# Reading Mutations Against a Lasso Peptide Biosynthesis B2 Protein

The target is the lasso peptide biosynthesis B2 protein from Pseudomonas; the sequence shown may be one domain of it.

Target sequence: MQFSKYVHHVVINDEMVILDEPGDKYWLLSHSDTQAVIHAVQSRLDTYPPELQELVQCKILTLERGTTHINIGSPRKLGLNNHEWSQSFKANLTKVSAFSIIKASLALTLSFITTKTFGLHKTLNLIRKIKRNRLSTCKLELKELQQISSSIKQASKILPFSTSCLQHSICTFLLCAIKGEVVTLKIGVKTYDFFAHAWTESDSGLVIGDKQEIPESLHEILSI

Starting binder, a minibinder: MERHYDPEQARRYVRILRRYLRRMGRRDREAYEEGLAKLRALERWLETGEPPPSQTVVLRASAF

Folding the sequences together gives this model.
Amino acid sequence: MQFSKYVHHVVINDEMVILDEPGDKYWLLSHSDTQAVIHAVQSRLDTYPPELQELVQCKILTLERGTTHINIGSPRKLGLNNHEWSQSFKANLTKVSAFSIIKASLALTLSFITTKTFGLHKTLNLIRKIKRNRLSTCKLELKELQQISSSIKQASKILPFSTSCLQHSICTFLLCAIKGEVVTLKIGVKTYDFFAHAWTESDSGLVIGDKQEIPESLHEILSI
Amino acid sequence: MERHYDPEQARRYVRILRRYLRRMGRRDREAYEEGLAKLRALERWLETGEPPPSQTVVLRASAF
């Protein structure tokens, strides 16, 4: 027994968080369900107890044998957390042209339509396809990254619809790729209380347009 | 041994989760209701000091 393809997990304080891309769901497992999953995966069971029936039926787990490593989350820093993420950088530090705002508005609108039309899994697969077929031709300087981030933030204020952190991250990925750097899209989570956040990192590990403390505050569950 | 939240961190989370649910709206009623139940369990924990029970919860990922 193993996790299905495009199903991601992390164990936080003995409770597993599962991201099911195809199903568009987070599963926040109880302590007992977490232990049942860990046992079933590590023991490579051919059958499953009733507790796991829903996970198998929803294709979170498969009966196919594999070597899935259980991802145990390390302790994260307290006091730096997601309640301050609405203002993670100073937009007034970077002047951007009207042309840049128009480009960001188009990219952000595309991200919005794509996620709404195709859902999480197909959208992330498009990002995976771009990463497979494209190499970075340069490394963007901090100033350029700040300009991209400021353009996206200003575009989000102009557009007539609300946008998510995922859509912002996809937009950042696209605009960076156009300028020559293929960046990394990440999703991280925390529990008590549950929060999920998407962000991007440069090749050097710089968090783009968001707090630099994010990798130390969240448990990474997905990286593309 | 049980993990304990810092009460100030939990209050910050309540504010963030409230804002997120408000922005999400009711586009997916089931995911919204599950997130709201989680919020209320955390609020009850802050009021009573009793930690929330460990139970399996499913949330819509695109709501975040």

Both the structures and the binding outcomes below are computed from models of the complex, not measured in a laboratory.

## 1. Gly35 and Thr56

Quick sanity check on valine in place of Gly35 together with glutamate in place of Thr56, made on the starting design, which is the first running best: gain, loss, or wash?

Prediction: Loss. The double mutant is expected to bind worse, so the starting design stays. Gly35 is in the binder's second helix and Thr56 in a loop. The model places neither the old nor the new binder reliably on the target, so the contacts cannot explain the drop or divide the blame. Valine adds bulk where there was none, and glutamate adds negative charge.

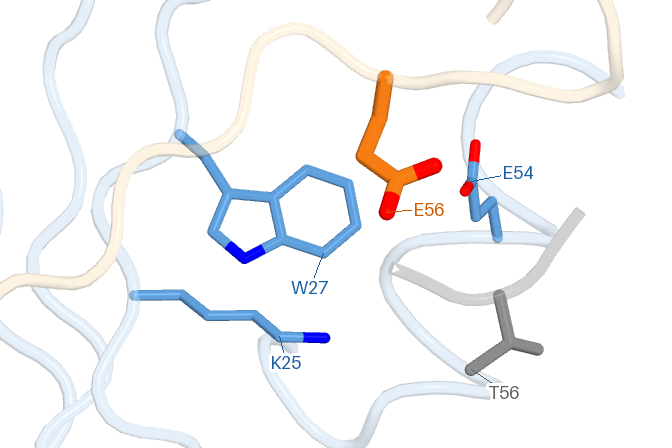
Close-up of glutamate (orange) in place of Thr56 (gray), with target residues Lys25, Trp27 and Glu54 in blue and the old binder laid onto the new pose. Here and below, any dashes link polar atoms that lie close in one sampled model; the description keeps to bonds found in a majority of the models.

## 2. Tyr13

How would binding to the target shift if the binder took on phenylalanine in place of Tyr13?

Prediction: It would probably not shift. The mutant ranks level with the running best, and the mutation is not kept. Residue 13 is in the binder's first helix. The mutation removes a hydroxyl but keeps the aromatic ring. With no trustworthy placement before or after, what that hydroxyl does at the interface remains unknown.

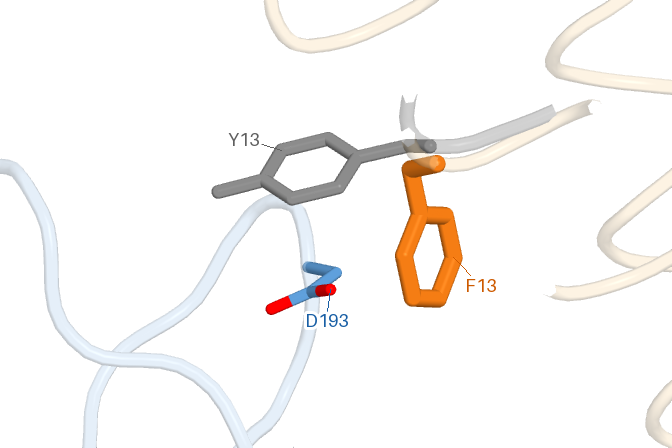
Close-up of phenylalanine in place of Tyr13 near target residue Asp193, with the old binder laid onto the new pose.

## 3. Ile16 and Ser62

We are deciding which designs to keep: should the mutant with phenylalanine in place of Ile16 and leucine in place of Ser62 bind worse than the running best?

Prediction: No, about the same, so neither mutation is carried forward. Ile16 is in the first helix, where phenylalanine trades one greasy side chain for a larger, aromatic one. Ser62 is in a loop near the chain's end, where leucine replaces a small polar group with a nonpolar one. The modelled contacts are too uncertain to show whether either change matters.

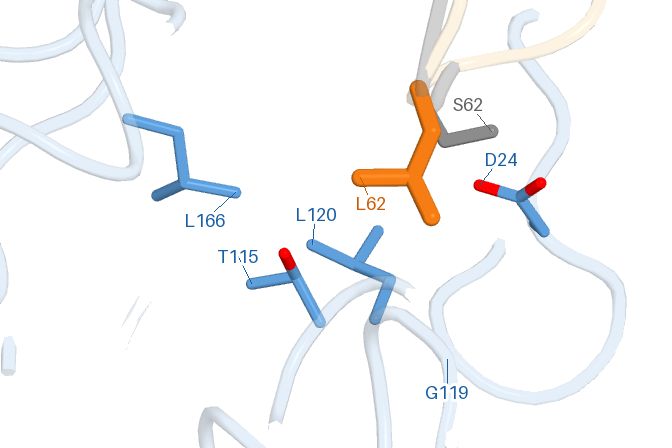
Close-up of leucine in place of Ser62, with target residues Asp24, Thr115, Gly119, Leu120 and Leu166.

## 4. Arg27

How would methionine in place of Arg27 change the interaction with the target?

Prediction: It likely wouldn't change it, and the running best keeps Arg27. This loop residue loses its positive charge and gains a flexible nonpolar chain. No reliable contact is modelled for either version, so the result does not show that charge is unimportant here.

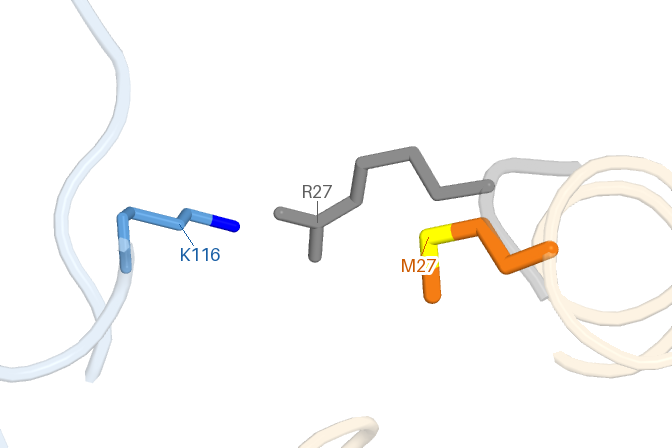
Close-up of methionine in place of Arg27 near target residue Lys116.

## 5. Ile16 again

Label the mutant with leucine in place of Ile16 as gain, loss, or neutral with respect to binding.

Prediction: Neutral. It is expected to match the running best, which stays unchanged. Leucine has the same size and greasiness as isoleucine but a different shape, so this is a gentle mutation in the first helix. The binder's position on the target is still unsettled, and the contacts offer no explanation.

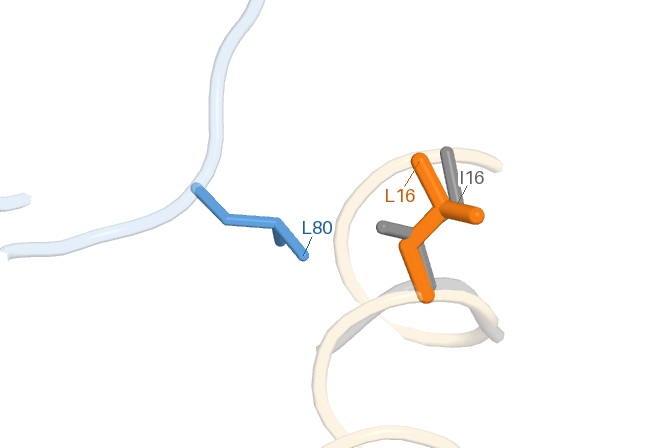
Close-up of leucine in place of Ile16 near target residue Leu80, with the old binder laid onto the new pose.

## 6. Arg12

Quick sanity check on isoleucine in place of Arg12: gain, loss, or wash?

Prediction: Wash. Binding is expected to stay about level, and the mutation is set aside. In the first helix, a long charged side chain gives way to a shorter nonpolar one. That is a large chemical change, but without a dependable pose there is no telling what Arg12 was touching.

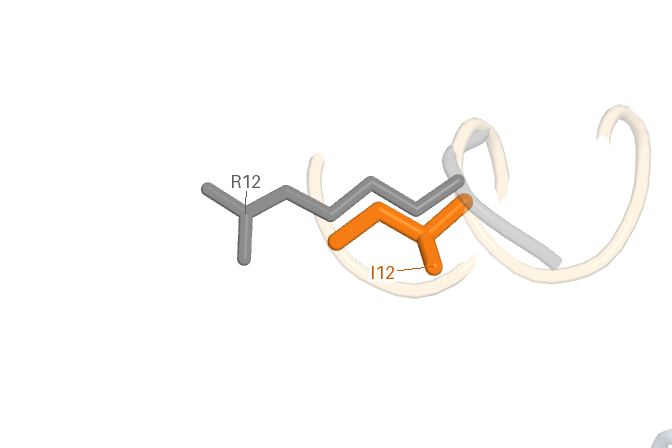
Close-up of isoleucine in place of Arg12, with the old binder laid onto the new pose and no target residue close enough to be drawn.

## 7. Val57

How would binding shift if the binder took on threonine in place of Val57?

Prediction: It would probably not shift, and Val57 remains in the running best. Residue 57 is in the binder's only strand. Threonine is close to valine in size but brings a hydroxyl. Neither version has a firmly modelled partner on the target, so no contact accounts for the tie.

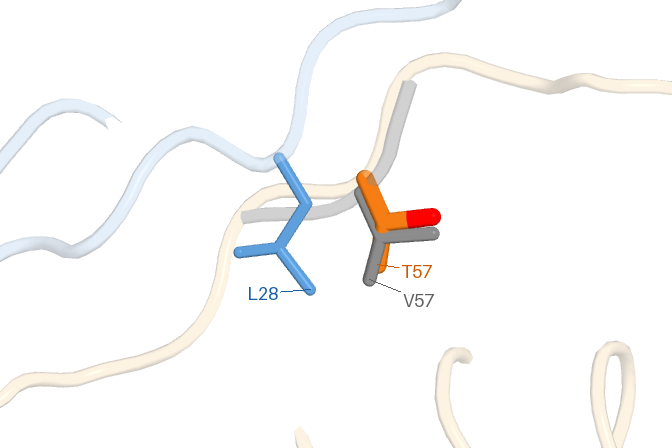
Close-up of threonine in place of Val57 near target residue Leu28.

## 8. Arg12 and Arg60

Should the mutant with asparagine in place of Arg12 and tryptophan in place of Arg60 be expected to bind worse than the running best?

Prediction: No, about the same as the running best, which is retained. Arg12 is in the first helix and Arg60 in the strand. Both mutations remove positive charge; asparagine stays polar, while tryptophan offers a broad aromatic surface. The pose is unreliable on both sides of the comparison, so the contacts explain nothing yet.

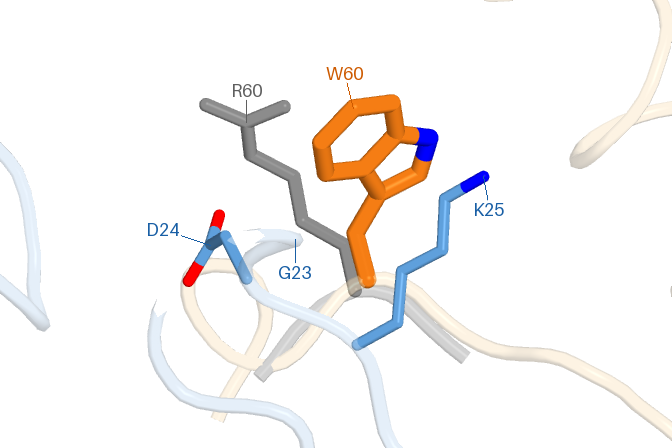
Close-up of tryptophan in place of Arg60, with target residues Gly23, Asp24 and Lys25.

## 9. Gln9 and Arg15

How would tyrosine in place of Gln9, combined with alanine in place of Arg15, change the interaction with the target?

Prediction: It likely wouldn't change it, so the running best stands. Both residues are in the first helix. Tyrosine adds an aromatic ring, while alanine trims a long charged side chain to a stub. Opposing effects could cancel, but the uncertain models give no evidence of that.

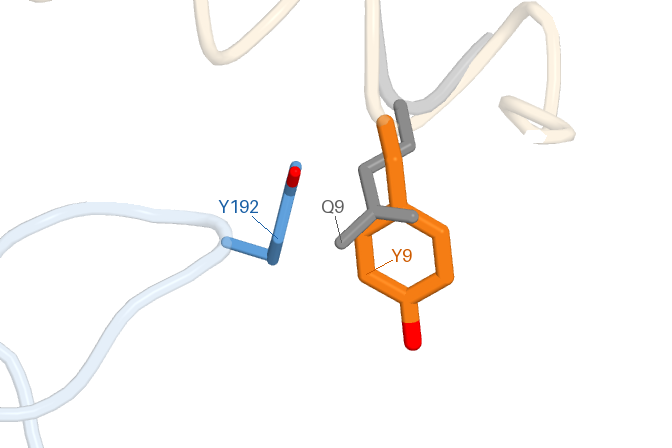
Close-up of tyrosine in place of Gln9 near target residue Tyr192, with the old binder laid onto the new pose.

## 10. Gln9 again

Label the mutant with asparagine in place of Gln9 as gain, loss, or neutral with respect to binding.

Prediction: Neutral. No real change is expected, and Gln9 stays. Asparagine carries the same polar group on a shorter side chain. Whether that lost reach matters cannot be judged while the helix has no settled place on the target.

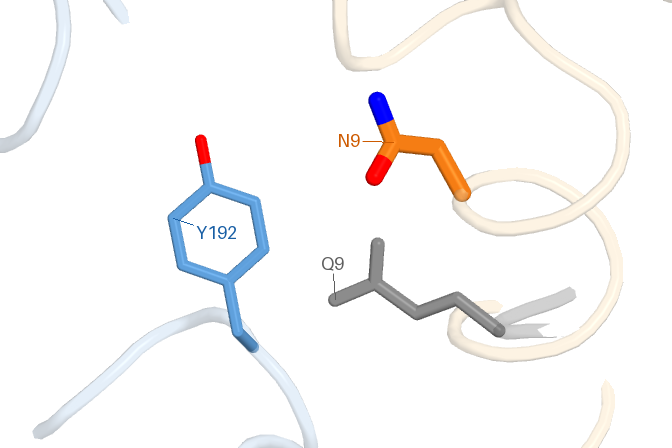
Close-up of asparagine in place of Gln9 near target residue Tyr192, with the old binder laid onto the new pose.

## 11. Arg12 alone

Quick sanity check on asparagine in place of Arg12, without any other mutation: gain, loss, or wash?

Prediction: Wash. The mutant is modelled as binding about as well as the running best, and is not adopted. The side chain becomes shorter and uncharged but stays polar. As before, neither pose is firm enough to say what Arg12 contributes.

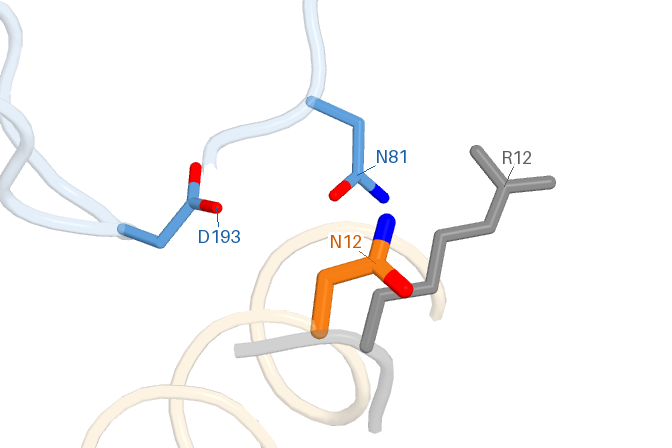
Close-up of asparagine in place of Arg12, with target residues Asn81 and Asp193 and the old binder laid onto the new pose.

## 12. Gln55

How would binding shift if the binder took on leucine in place of Gln55?

Prediction: It would probably strengthen by a large margin, and this mutant becomes the running best. Residue 55 is in the loop just before the strand. Gln55 has no dependable contact to compare, whereas Leu55 rests against the target's Ser30 in a complex that is now confidently modelled. A nonpolar side chain probably suits this spot better than a polar one, though that single contact does not explain so large a gain.

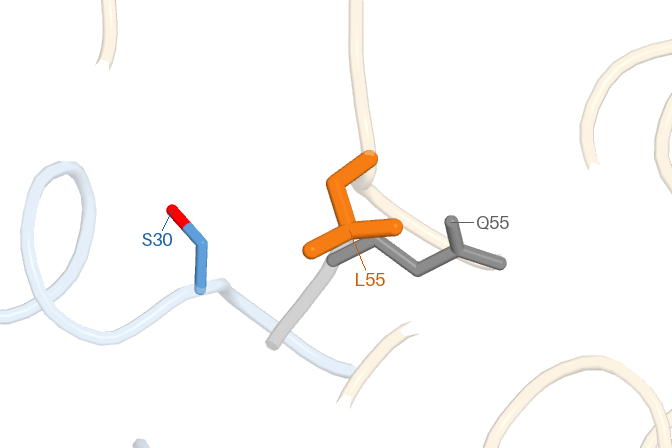
Close-up of leucine in place of Gln55 near target residue Ser30.

## 13. Ser62

Should glycine in place of Ser62, now made on the Leu55 binder, bind worse than the running best?

Prediction: No, about the same; the running best keeps Ser62. Before the mutation, this loop residue hydrogen-bonds to the target's Asp24 through both its backbone and its side chain. Gly62, with no side chain, only grazes Asp24. Such a loss might be expected to cost something, and the contacts do not show why it doesn't.

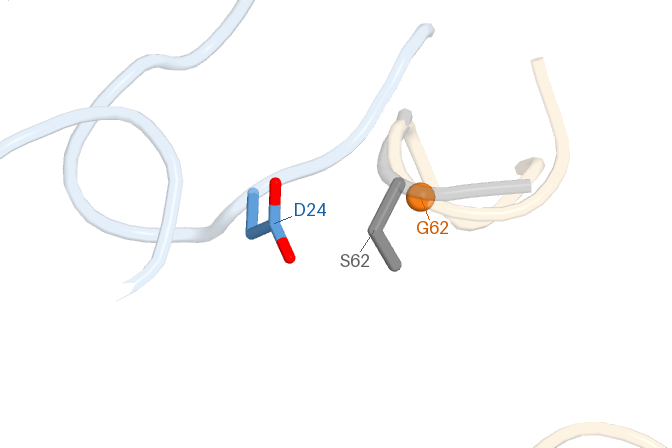
Close-up of glycine in place of Ser62 near target residue Asp24.

## 14. Leu55

How would arginine in place of Leu55 change the interaction with the target?

Prediction: It would weaken it greatly, so Leu55 stays. Leu55 sits against the target's Ser30; Arg55 makes only glancing contact with Leu28, Leu29 and Ser30. The whole pose moves. Binder Arg12 loses its salt bridge with Glu15 and its contact with Tyr192, and Gln9 loses its hydrogen bond to Glu15. In exchange, Met1 meets His31, Tyr5 meets Tyr192, and Ser54 hydrogen-bonds to Glu15. A likely reason for the loss is that a charged side chain fits poorly beside nonpolar Leu28 and Leu29.

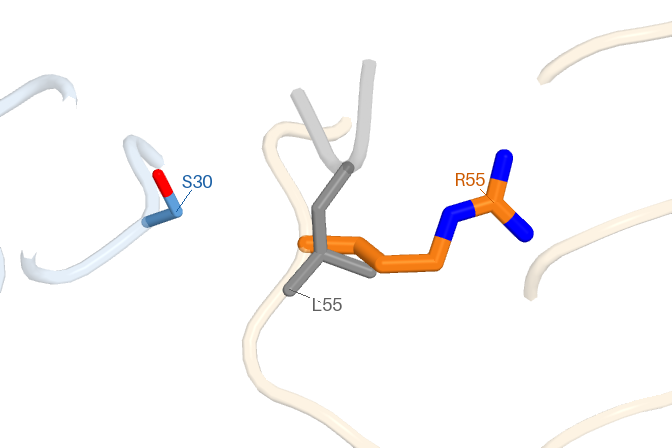
Close-up of arginine in place of Leu55 near target residue Ser30.

## 15. Tyr13 and Trp45

Label the mutant with phenylalanine in place of both Tyr13 and Trp45 as gain, loss, or neutral with respect to binding.

Prediction: Gain. Binding is expected to improve, and both mutations enter the running best. Tyr13 packs against the target's Leu28 and hydrogen-bonds to the backbone of Leu29; Phe13 gives up that bond and packs against both leucines. Residue 45, in the second helix, has no lasting target contact either way. Elsewhere, Gln9 now packs against His31 and Arg60 forms a salt bridge with Asp24. A purely nonpolar ring may suit the leucines better, but the two mutations were not separated on this background.

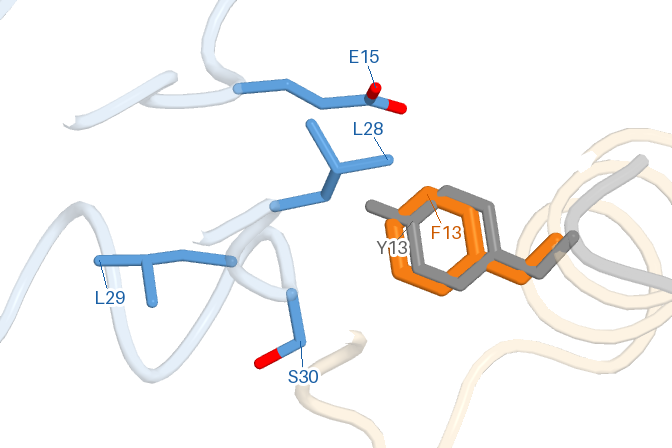
Close-up of phenylalanine in place of Tyr13, with target residues Glu15, Leu28, Leu29 and Ser30.

## 16. His4 and Ser62

Quick sanity check on glutamate in place of His4 with glycine in place of Ser62: gain, loss, or wash?

Prediction: Wash. The pair is expected to leave binding about level, and neither mutation is kept. Residue 4, in a loop, has no lasting target contact before or after. Gly62 again gives up the hydrogen bonds to Asp24. Binder Arg60 also leaves its salt bridge with Asp24 and lies against Lys25, a like charge, while Arg19 loses Asp193 and Asp6 gains His31. These look mostly unfavorable, so the contacts do not explain the tie.

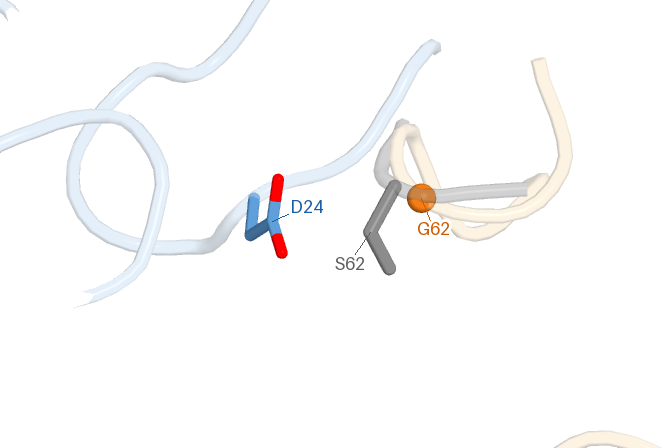
Close-up of glycine in place of Ser62, from the mutant that also carries glutamate in place of His4, near target residue Asp24.

## 17. Ser62 alone

How would binding shift if the running best took on only glycine in place of Ser62?

Prediction: It would probably not shift, and Ser62 is retained. The hydrogen bonds to Asp24 disappear, and binder Arg60 again swaps its salt bridge with Asp24 for a place against the like-charged Lys25. Losing polar contacts at the edge of an interface may cost little if water can replace them, but that is only an inference.

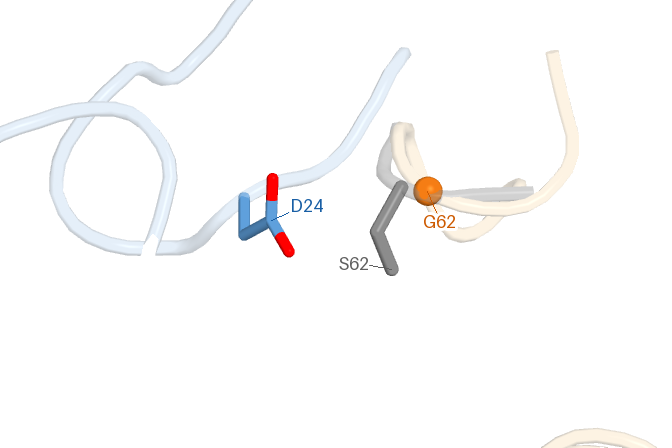
Close-up of glycine in place of Ser62 near target residue Asp24.

## The best design and what this target wants

The overall best is the mutant carrying Phe13, Phe45 and Leu55, predicted to bind far better than the starting design.

Final binder: MERHYDPEQARRFVRILRRYLRRMGRRDREAYEEGLAKLRALERFLETGEPPPSLTVVLRASAF

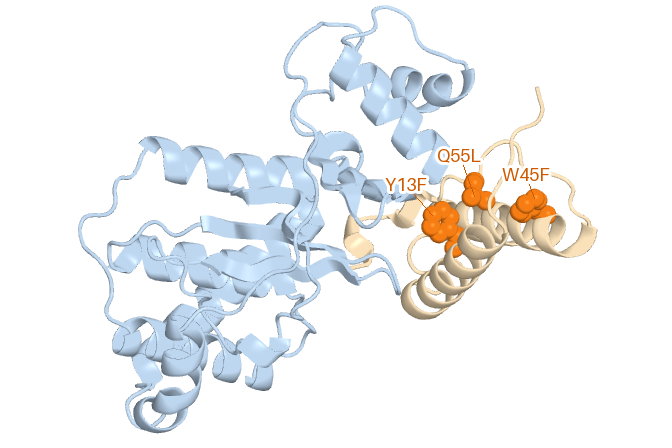
The whole final complex, with the target in pale blue, the binder in pale orange, and the side chains that differ from the start as orange spheres.

The predictions favor a binder that lays a strand along the target's own strand and packs a helix beside it. In the strand, Val57 and Leu59 pair backbone to backbone with the target's Leu28 and Tyr26, and Ala61 just beyond pairs with Asp24. Nonpolar side chains suit this stretch: Val58 packs on Lys25 and Trp27, Leu59 on Leu28 and Phe194, and Phe64 on Tyr26, Phe194 and Ala196.

Position 55 gives the clearest lesson: leucine is strongly favored over both glutamine and arginine, so polar or charged side chains are best avoided there. At position 13, an aromatic ring facing Leu28 and Leu29 fits well. Phenylalanine looks preferable to tyrosine, but that gain arrived together with the change at Trp45, and the same swap made no difference in the starting design.

On the helix, charge should complement the target: Arg12 pairs with Glu15 and Arg19 with Asp193, while Gln9 hydrogen-bonds to Glu15 and Ile16 packs on Leu28 and Phe194. Mutations at 9, 12 and 16 looked neutral only when the pose was unreliable, so they do not prove these positions dispensable.

Near Asp24, positive Arg60 makes sense, while Ser62 tolerates glycine. Thr56 hydrogen-bonds to Asp33, so a negative charge there seems unwise; glutamate was part of a losing pair, though its share of that loss is unknown.